# Binder variants against the epsilon antitoxin

The target is the epsilon antitoxin of the bacterial postsegregational killing system.

Target sequence: MNTPLSPIAKTARLEAATETLAEYIGYLNSEIDAEQDKAEPNAGRIEALEHELEIVVDERRAITPDNLSLINRALYVYAPLLKPMHG

Starting minibinder: PSPALRRTERFIFRLYEDALREARRETAGNDSPAMKELLRQHVKAMEDIRDQFLSLIRADESMANEDTETGVRDIFAFIVRFIRERAAAIRAAQ

Predicted starting complex, target first:
């Protein structure tokens, strides 16, 4: 069941998702930096964060106006994880 | 419909009404064909987003929540930003 969105609506949705991906990349980089600066950094945590960062960077490169699963992941998975930082 | 569904529906309509008000403000005082078409296109986009999300939460009431509301708000914010920037460009070209 597809109701076509206007090009402007598709663009706005893509821009919102793209901005969220960029913010989540920044969050992951910040978490990696913070862990590396600890007296006893957790190497397993750094490795997991770096792996996730790689995935999200690739997602941001690949996102298109019609990739609904990725757009929905940004808006409904990644964005909620960023809420405490935005206030 | 559940109370959560009703609350999220009201929120989406409020966001739509606010976005519409902003769009009319950004195009006000200019009756050129370019400005009228700009407003028409962006109002259509706002209606599309409103209708898409109302359909989503009516089909799956677990989506009637604050996360969905945040997503809708962000999308409307971009539409308002688009019309503001484009209206300014039209005025500058005239």
């Amino acid at each position: 069941m597809n109701t076509p969105l206007s090009p402007i609506a598709k663009t706005a949705r893509l821009e919102a998702a793209t901005e969220t991906l960029a913010e989540y990349i920044g969050y992951l980089n910040s978490e990696i930096d913070a862990e590396q600066d600890k007296a006893e950094p957790n190497a397993g945590r750094i490795e997991a964060l770096e792996h996730e960062l790689e995935i999200v960077v690739d997602e941001r490169r690949a996102i298109t106006p019609d990739n609904l699963s990725l757009i929905n992941r940004a808006l409904y998975v990644y964005a909620p994880l960023l809420k405490p930082m935005h206030g | 419909p559940s109370p959560a569904l009703r609350r999220t529906e009201r929120f989406i309509f409020r966001l739509y009404e606010d976005a519409l008000r902003e769009a009319r403000r950004e195009t006000a005082g200019n009756d050129s064909p370019a400005m009228k078409e700009l407003l028409r296109q962006h109002v259509k986009a706002m209606e599309d987003i409103r209708d898409q999300f109302l359909s989503l939460i009516r089909a799956d009431e677990s989506m009637a929540n604050e996360d969905t509301e945040t997503g809708v708000r962000d999308i409307f914010a971009f539409i308002v930003r688009f019309i503001r920037e484009r209206a300014a460009a039209i005025r500058a070209a005239q």

Every structure and effect on binding here is a computer's prediction, not a measurement.

## Phenylalanine 53 to tyrosine, aspartate 67 to serine

The starting binder has no reliable placement on the target. What happens with Tyr53 in its second helix and Ser67 in its third?

Prediction: The mutant ranks better and is carried forward. Tyr53 rests against target Tyr76, and Ser67 against target Pro80. Either replacement could be responsible.

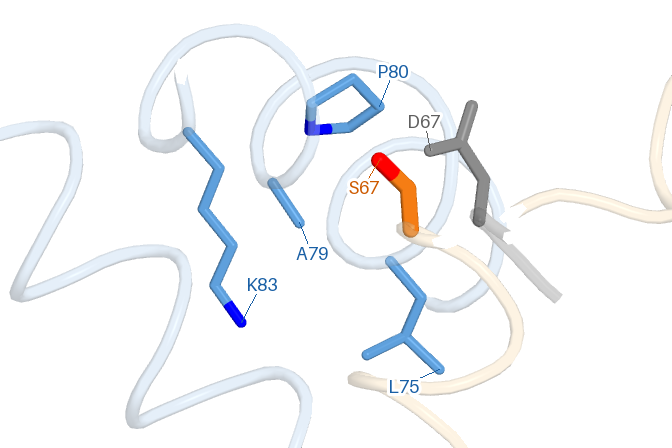
Aspartate 67 to serine, old side chain gray and new orange, with target Leu75, Ala79, Pro80 and Lys83 in blue. In every panel, a dashed line is a polar contact in that particular model; the text counts only contacts that most of the models share.

## Isoleucine 49 to tryptophan, isoleucine 75 to tyrosine

Binder Ile49 in helix 2 contacts target Ala9, while Ile75 in helix 3 meets target Ala12 and Arg13. How do aromatic rings fare here?

Prediction: They rank far worse, leaving no dependable binding mode. One or both rings probably lack room against the target helix.

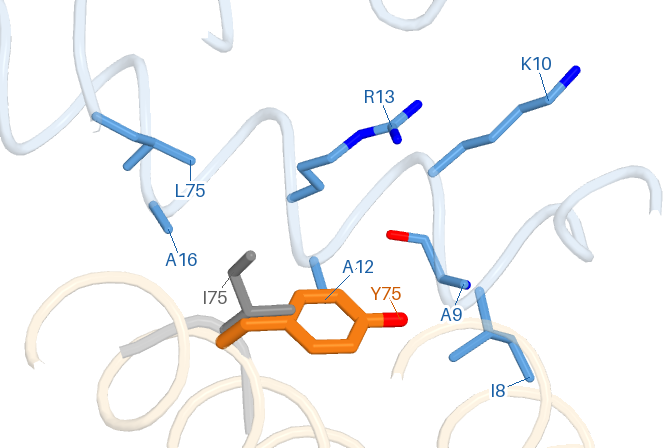
Isoleucine 75 to tyrosine, overlaid on the earlier pose beside target Ala9, Ala12 and Arg13.

## Phenylalanine 82 to serine

In binder helix 3, Phe82 covers target Thr11 and Ala12. What does serine do in its place?

Prediction: It is expected to destabilize the complex greatly, and the binder's placement becomes uncertain. Small, polar serine probably cannot bury the surface that the ring covers.

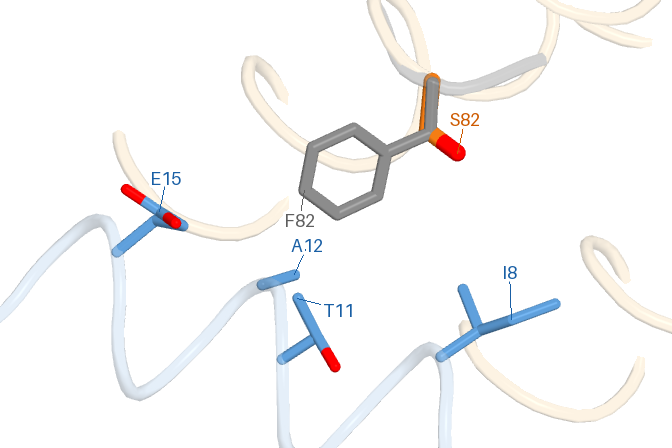
Phenylalanine 82 to serine, overlaid on the earlier pose near target Thr11, Ala12 and Glu15.

## Histidine 42 to tryptophan, methionine 63 to asparagine

Binder His42 in helix 2 touches target Ile8, and Met63, in a loop, touches target Tyr76. What follows from Trp42 and Asn63?

Prediction: The pair ranks far worse, with no convincing docked arrangement. Tryptophan may crowd Ile8, or asparagine may give up a useful nonpolar contact.

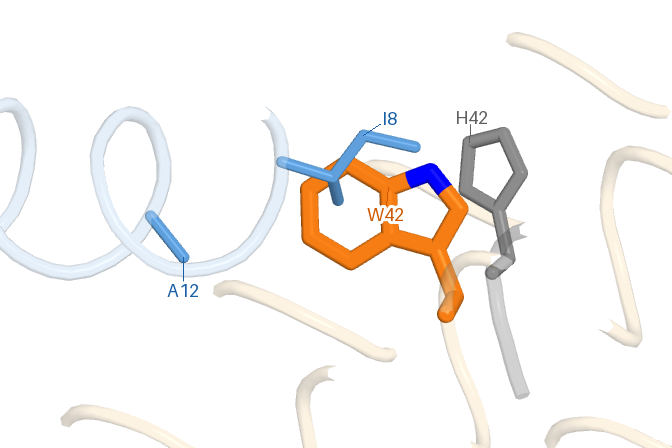
Histidine 42 to tryptophan, with target Ile8 and Ala12.

## Alanine 45 to isoleucine, methionine 63 to isoleucine, serine 67 to threonine

Binder Ala45 in helix 2 sits against target Ile8 and Ala9, while Met63 and Ser67 meet target Tyr76 and Pro80, respectively. How do branched side chains compare?

Prediction: This mutant ranks far worse and cannot be placed reliably. Crowding at position 45 is plausible, although no replacement is tested separately.

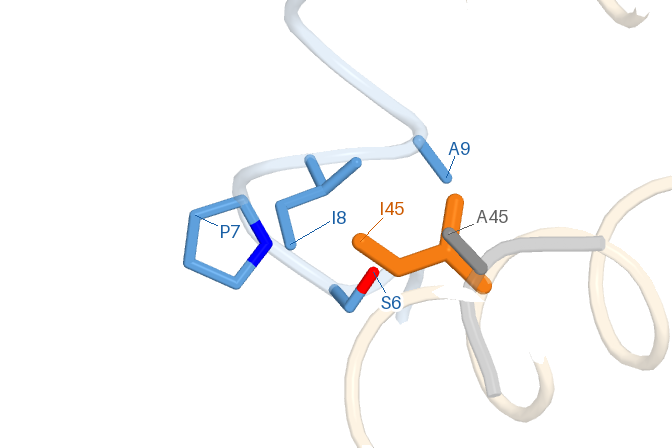
Alanine 45 to isoleucine, overlaid on the earlier pose beside target Ile8 and Ala9.

## Isoleucine 79 to methionine

Binder Ile79 in helix 3 lies against target Ala12. Does switching to methionine, also nonpolar, matter?

Prediction: The replacement is predicted to destabilize the complex sharply, and no trustworthy pose remains. A longer, more flexible chain may fit this spot poorly.

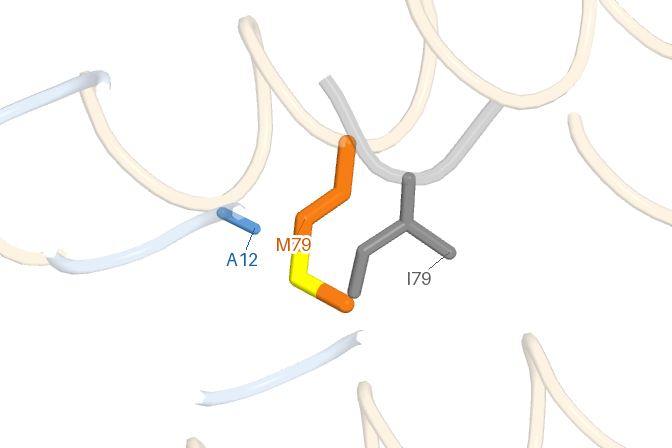
Isoleucine 79 to methionine, with target Ala12.

## Aspartate 74 to leucine

Binder Asp74 in helix 3 only grazes target Ala16. What if it becomes leucine?

Prediction: The mutant ranks better and becomes the best design so far. Leu74 contacts target Ala16 and Glu19, though binder Leu56 leaves target Tyr76. Leucine likely helps by adding nonpolar contact and removing a negative charge near Glu19.

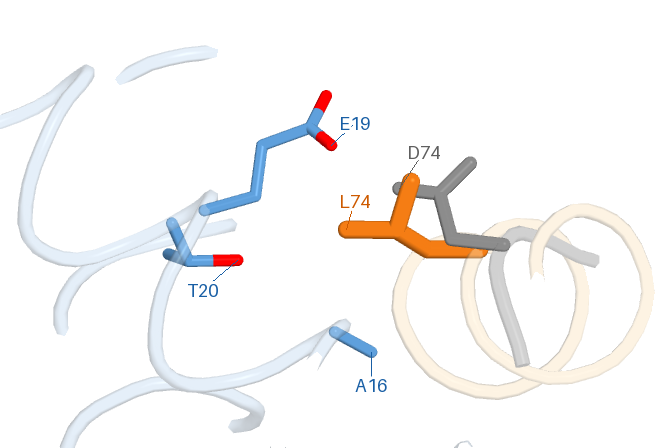
Aspartate 74 to leucine, with target Ala16, Glu19 and Thr20.

## Isoleucine 79 to leucine

Binder Ile79 still rests on target Ala12. How does its isomer leucine compare?

Prediction: The ranking is about the same, so isoleucine stays. Leu79 reaches target Ile8 as well as Ala12. Compact, branched chains may suit this site, though methionine was tried in a different background.

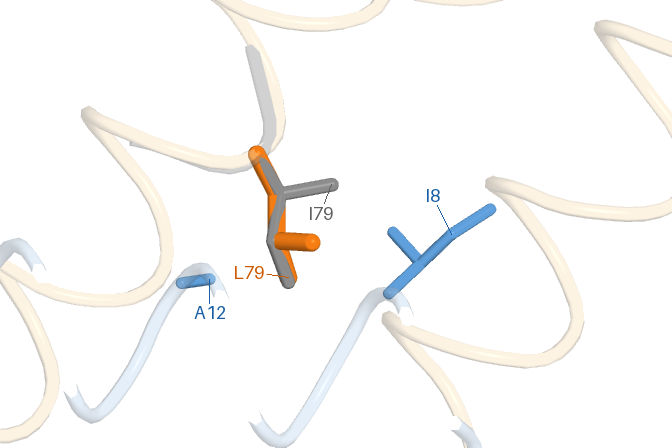
Isoleucine 79 to leucine, with target Ile8 and Ala12.

## Aspartate 48 to threonine, isoleucine 49 to threonine

In binder helix 2, Asp48 hydrogen-bonds to the backbone and side chain of target Ser6, and Ile49 covers target Ala9. What do threonines do here?

Prediction: They rank worse. Thr48 leans on target Leu5 without the Ser6 bonds, Thr49 scarcely reaches Ala9, and binder Gln52 loses its hydrogen bond to target Arg13. Both polar and nonpolar losses may contribute.

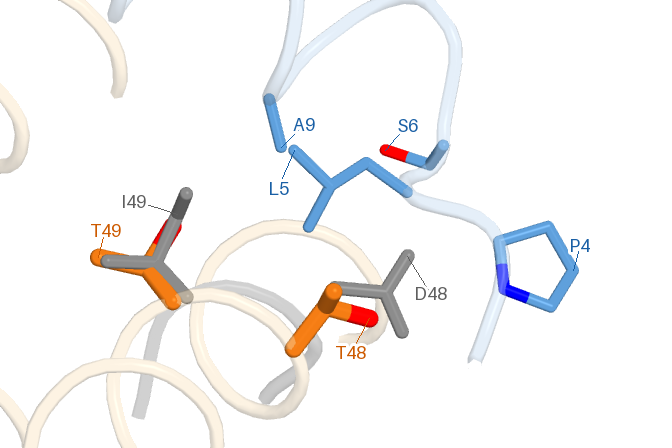
Aspartate 48 and isoleucine 49 to threonine, with target Leu5, Ser6 and Ala9.

## Glutamine 52 to aspartate

Binder Gln52 in helix 2 touches target Leu5 and hydrogen-bonds to target Arg13. What changes with aspartate?

Prediction: The ranking hardly moves, and glutamine stays. Asp52 keeps the Leu5 contact but lacks the Arg13 bond, suggesting that this bond contributes little.

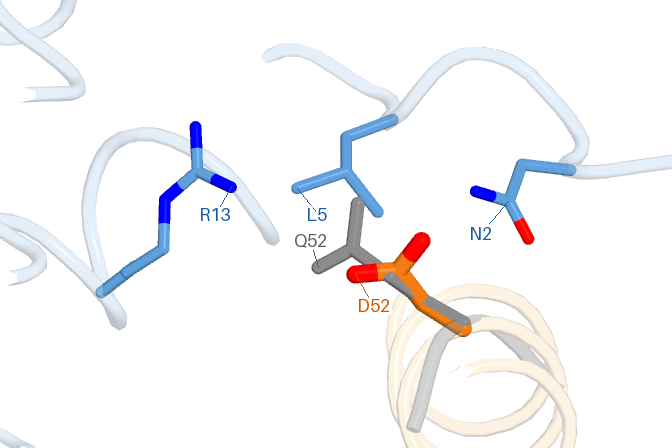
Glutamine 52 to aspartate, with target Asn2, Leu5 and Arg13.

## Leucine 74 to methionine, phenylalanine 78 to valine

In binder helix 3, Leu74 and Phe78 both contact target Ala16 and Glu19, and Phe78 also covers target Ala12 and Glu15. How do Met74 and Val78 fare?

Prediction: They rank about level with the best design so far and are not kept. Met74 only brushes target Ala16, Thr20 and Ala79. Val78 retains the ring's contacts except Glu19, while binder Arg81 gains salt bridges to Glu15 and Glu19. Gains and losses may cancel.

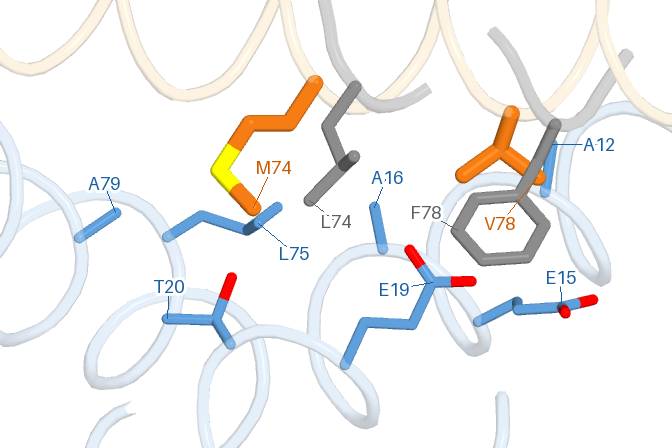
Phenylalanine 78 to valine and leucine 74 to methionine, with target Ala12, Glu15, Ala16 and Glu19.

## Glutamine 52 to aspartate, phenylalanine 78 to valine

Binder Gln52 meets target Leu5 and Arg13, and Phe78 spans target Ala12, Glu15, Ala16 and Glu19. What happens when Asp52 and Val78 are combined?

Prediction: Together they are predicted to stabilize the complex, and both are kept. Asp52 touches Leu5, Val78 touches Ala12, Glu15 and Ala16, and binder Arg81 again bridges the glutamates. Binder Met63 and Leu74 lose contact with target Tyr76 and Ala16, respectively. Valine may clear room for Arg81, but the gain cannot be assigned to it alone.

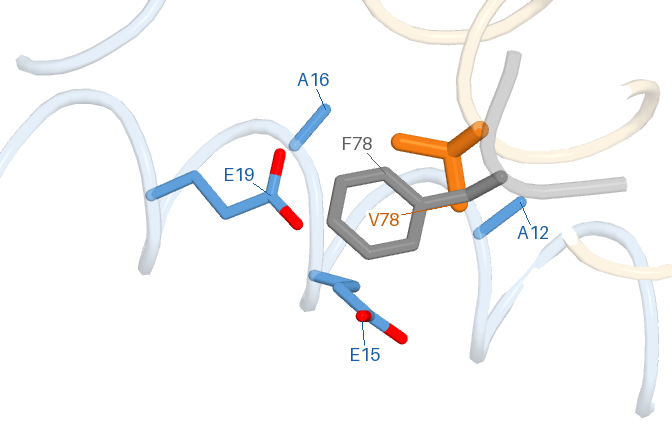
Phenylalanine 78 to valine, with target Ala12, Glu15, Ala16 and Glu19.

## Histidine 42 to asparagine, arginine 73 to tyrosine

Binder His42 lies against target Ile8, whereas Arg73 in helix 3 makes no lasting target contact. What do Asn42 and Tyr73 bring?

Prediction: The mutant ranks far worse. Asn42 only skims Ile8, and Tyr73 finds no steady partner. Binder Leu74 gains target Leu75, but Phe82 loses target Thr11, Ala12 and Glu15. Looser packing across this patch may explain the drop.

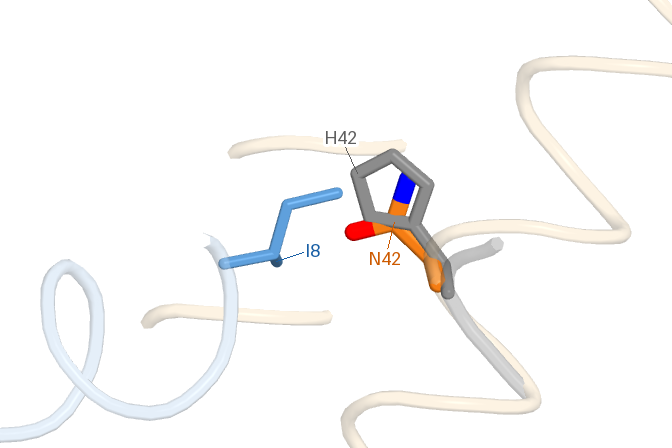
Histidine 42 to asparagine, with target Ile8.

## Threonine 70 to valine, isoleucine 75 to leucine, arginine 81 to lysine

Along binder helix 3, Thr70 touches target Ala79, Ile75 contacts target Ala12, Arg13 and Leu75, and Arg81 pairs with target Glu15 and Glu19. Do these conservative replacements matter?

Prediction: They are expected to destabilize the complex severely. Val70 and binder Leu75 keep the same partners, but Lys81 bridges only Glu15, and binder Asp48 loses its bond to the side chain of target Ser6. Those polar losses may contribute, though no replacement is isolated.

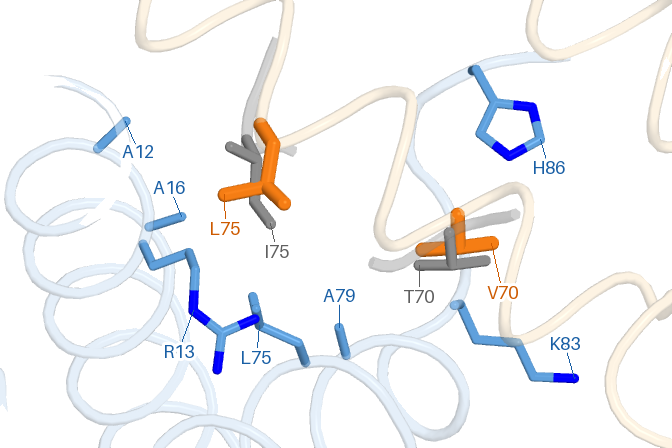
Isoleucine 75 to leucine and threonine 70 to valine, with target Ala12, Arg13, Leu75 and Ala79.

## Glutamate 66 to aspartate, valine 78 to alanine

Binder Glu66 in helix 3 forms a salt bridge with target Lys83, and Val78 covers target Ala12, Glu15 and Ala16. What does shortening both do?

Prediction: The result ranks far worse. Asp66 hardly reaches Lys83, and Ala78 retains only Ala12. Either side chain may now be too short.

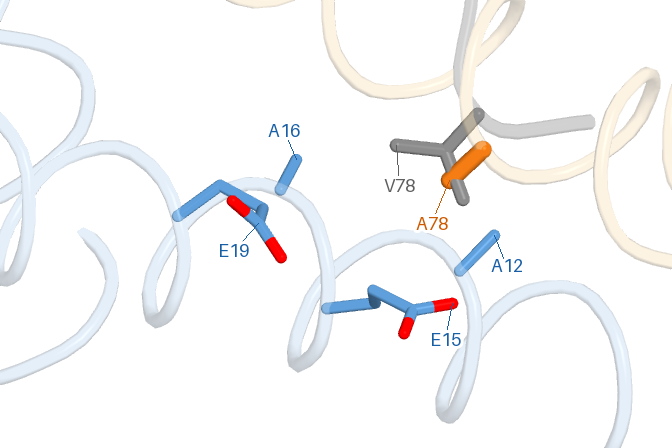
Valine 78 to alanine, with target Ala12, Glu15, Ala16 and Glu19.

## Valine 78 to glutamate

With binder Val78 seated on target Ala12, Glu15 and Ala16, how does glutamate compare?

Prediction: It ranks far worse despite keeping those contacts. Glu78 brings negative charge close to target Glu15 and Glu19, so repulsion is the likely cause.

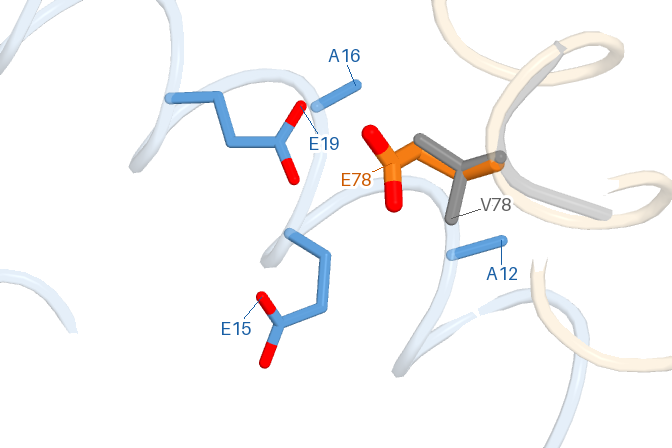
Valine 78 to glutamate, with target Ala12, Glu15, Ala16 and Glu19.

## Serine 67 to aspartate, threonine 68 to phenylalanine

Early in binder helix 3, Ser67 lightly touches target Leu75, Tyr76 and Pro80, and Thr68 grazes Tyr76. What comes of Asp67 and Phe68?

Prediction: The pair is predicted to stabilize the complex and is carried forward. Asp67 settles against Pro80 and Phe68 against Tyr76. Binder Thr70 gains Pro80 and Leu74 gains target Leu75, while Tyr53 stops packing against Tyr76. The new aromatic contact is a plausible contributor, though untested alone.

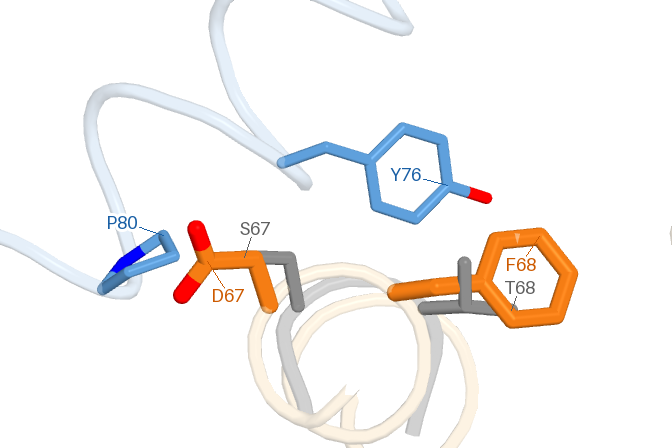
Serine 67 to aspartate and threonine 68 to phenylalanine, with target Tyr76 and Pro80.

## Tyrosine 53 to serine, leucine 56 to methionine, isoleucine 79 to leucine

In binder helix 2, Tyr53 hydrogen-bonds to target Tyr76 and Leu56 has no steady partner, while Ile79 in helix 3 meets target Ala12. How do Ser53, Met56 and Leu79 fare?

Prediction: The mutant ranks better, and all three are kept. Ser53 makes no lasting contact, Met56 brushes target Asn72 and Tyr76, and Leu79 stays on Ala12. These contacts do not explain the gain.

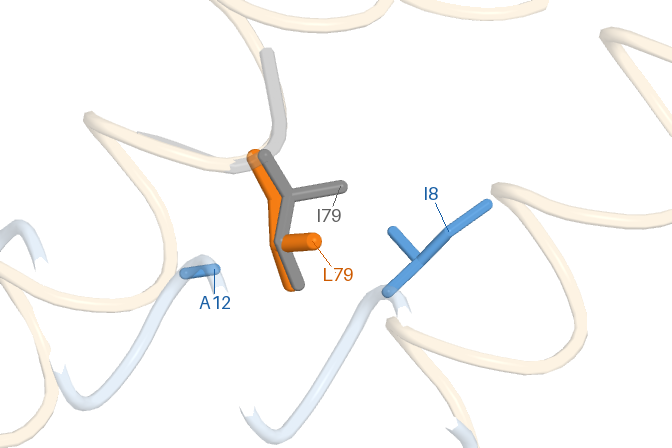
Isoleucine 79 to leucine, with target Ile8 and Ala12.

## What the target wants from a binder

That last mutant is the best overall, ranking far better than the start with a confidently predicted interface. It differs from the start by Asp52, Ser53, Met56, Phe68, Leu74, Val78 and Leu79.

Final sequence: PSPALRRTERFIFRLYEDALREARRETAGNDSPAMKELLRQHVKAMEDIRDDSLSMIRADESMANEDFETGVRLIFAVLVRFIRERAAAIRAAQ

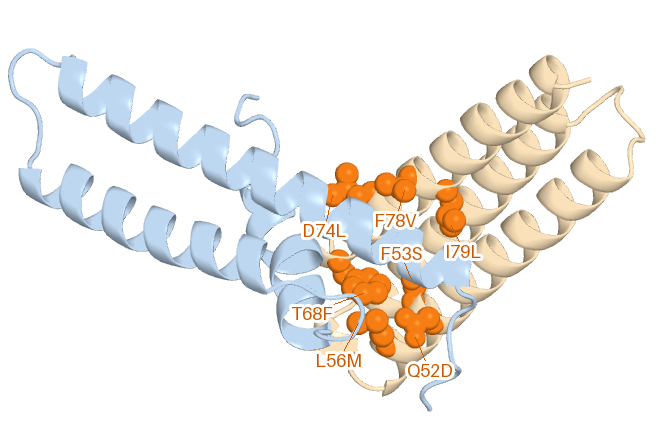
The final complex, target pale blue and binder pale orange, with side chains that differ from the start as orange spheres.

The predictions favor close, largely nonpolar packing along the target helix from Ile8 to Ala16. The binder supplies it with His42, small Ala45, branched Ile49, Ile75, Val78 and Leu79, and aromatic Phe82. A second patch, target Leu75, Tyr76, Ala79 and Pro80, takes the binder's aromatic Phe68 and nonpolar Leu74, alongside Asp67 and Thr70.

Around this core, the favored designs use binder Asp48 to hydrogen-bond with target Ser6, and Arg81 to pair with both target Glu15 and Glu19.

The predictions argue against acidic side chains at binder positions 74 and 78, methionine at 79 and serine at 82. With less certainty, because the replacements come in groups, they also discourage extra bulk at 42, 45, 49 and 75, smaller side chains at 42, 49, 66 and 81, threonine at 48, and trimming 78 to alanine.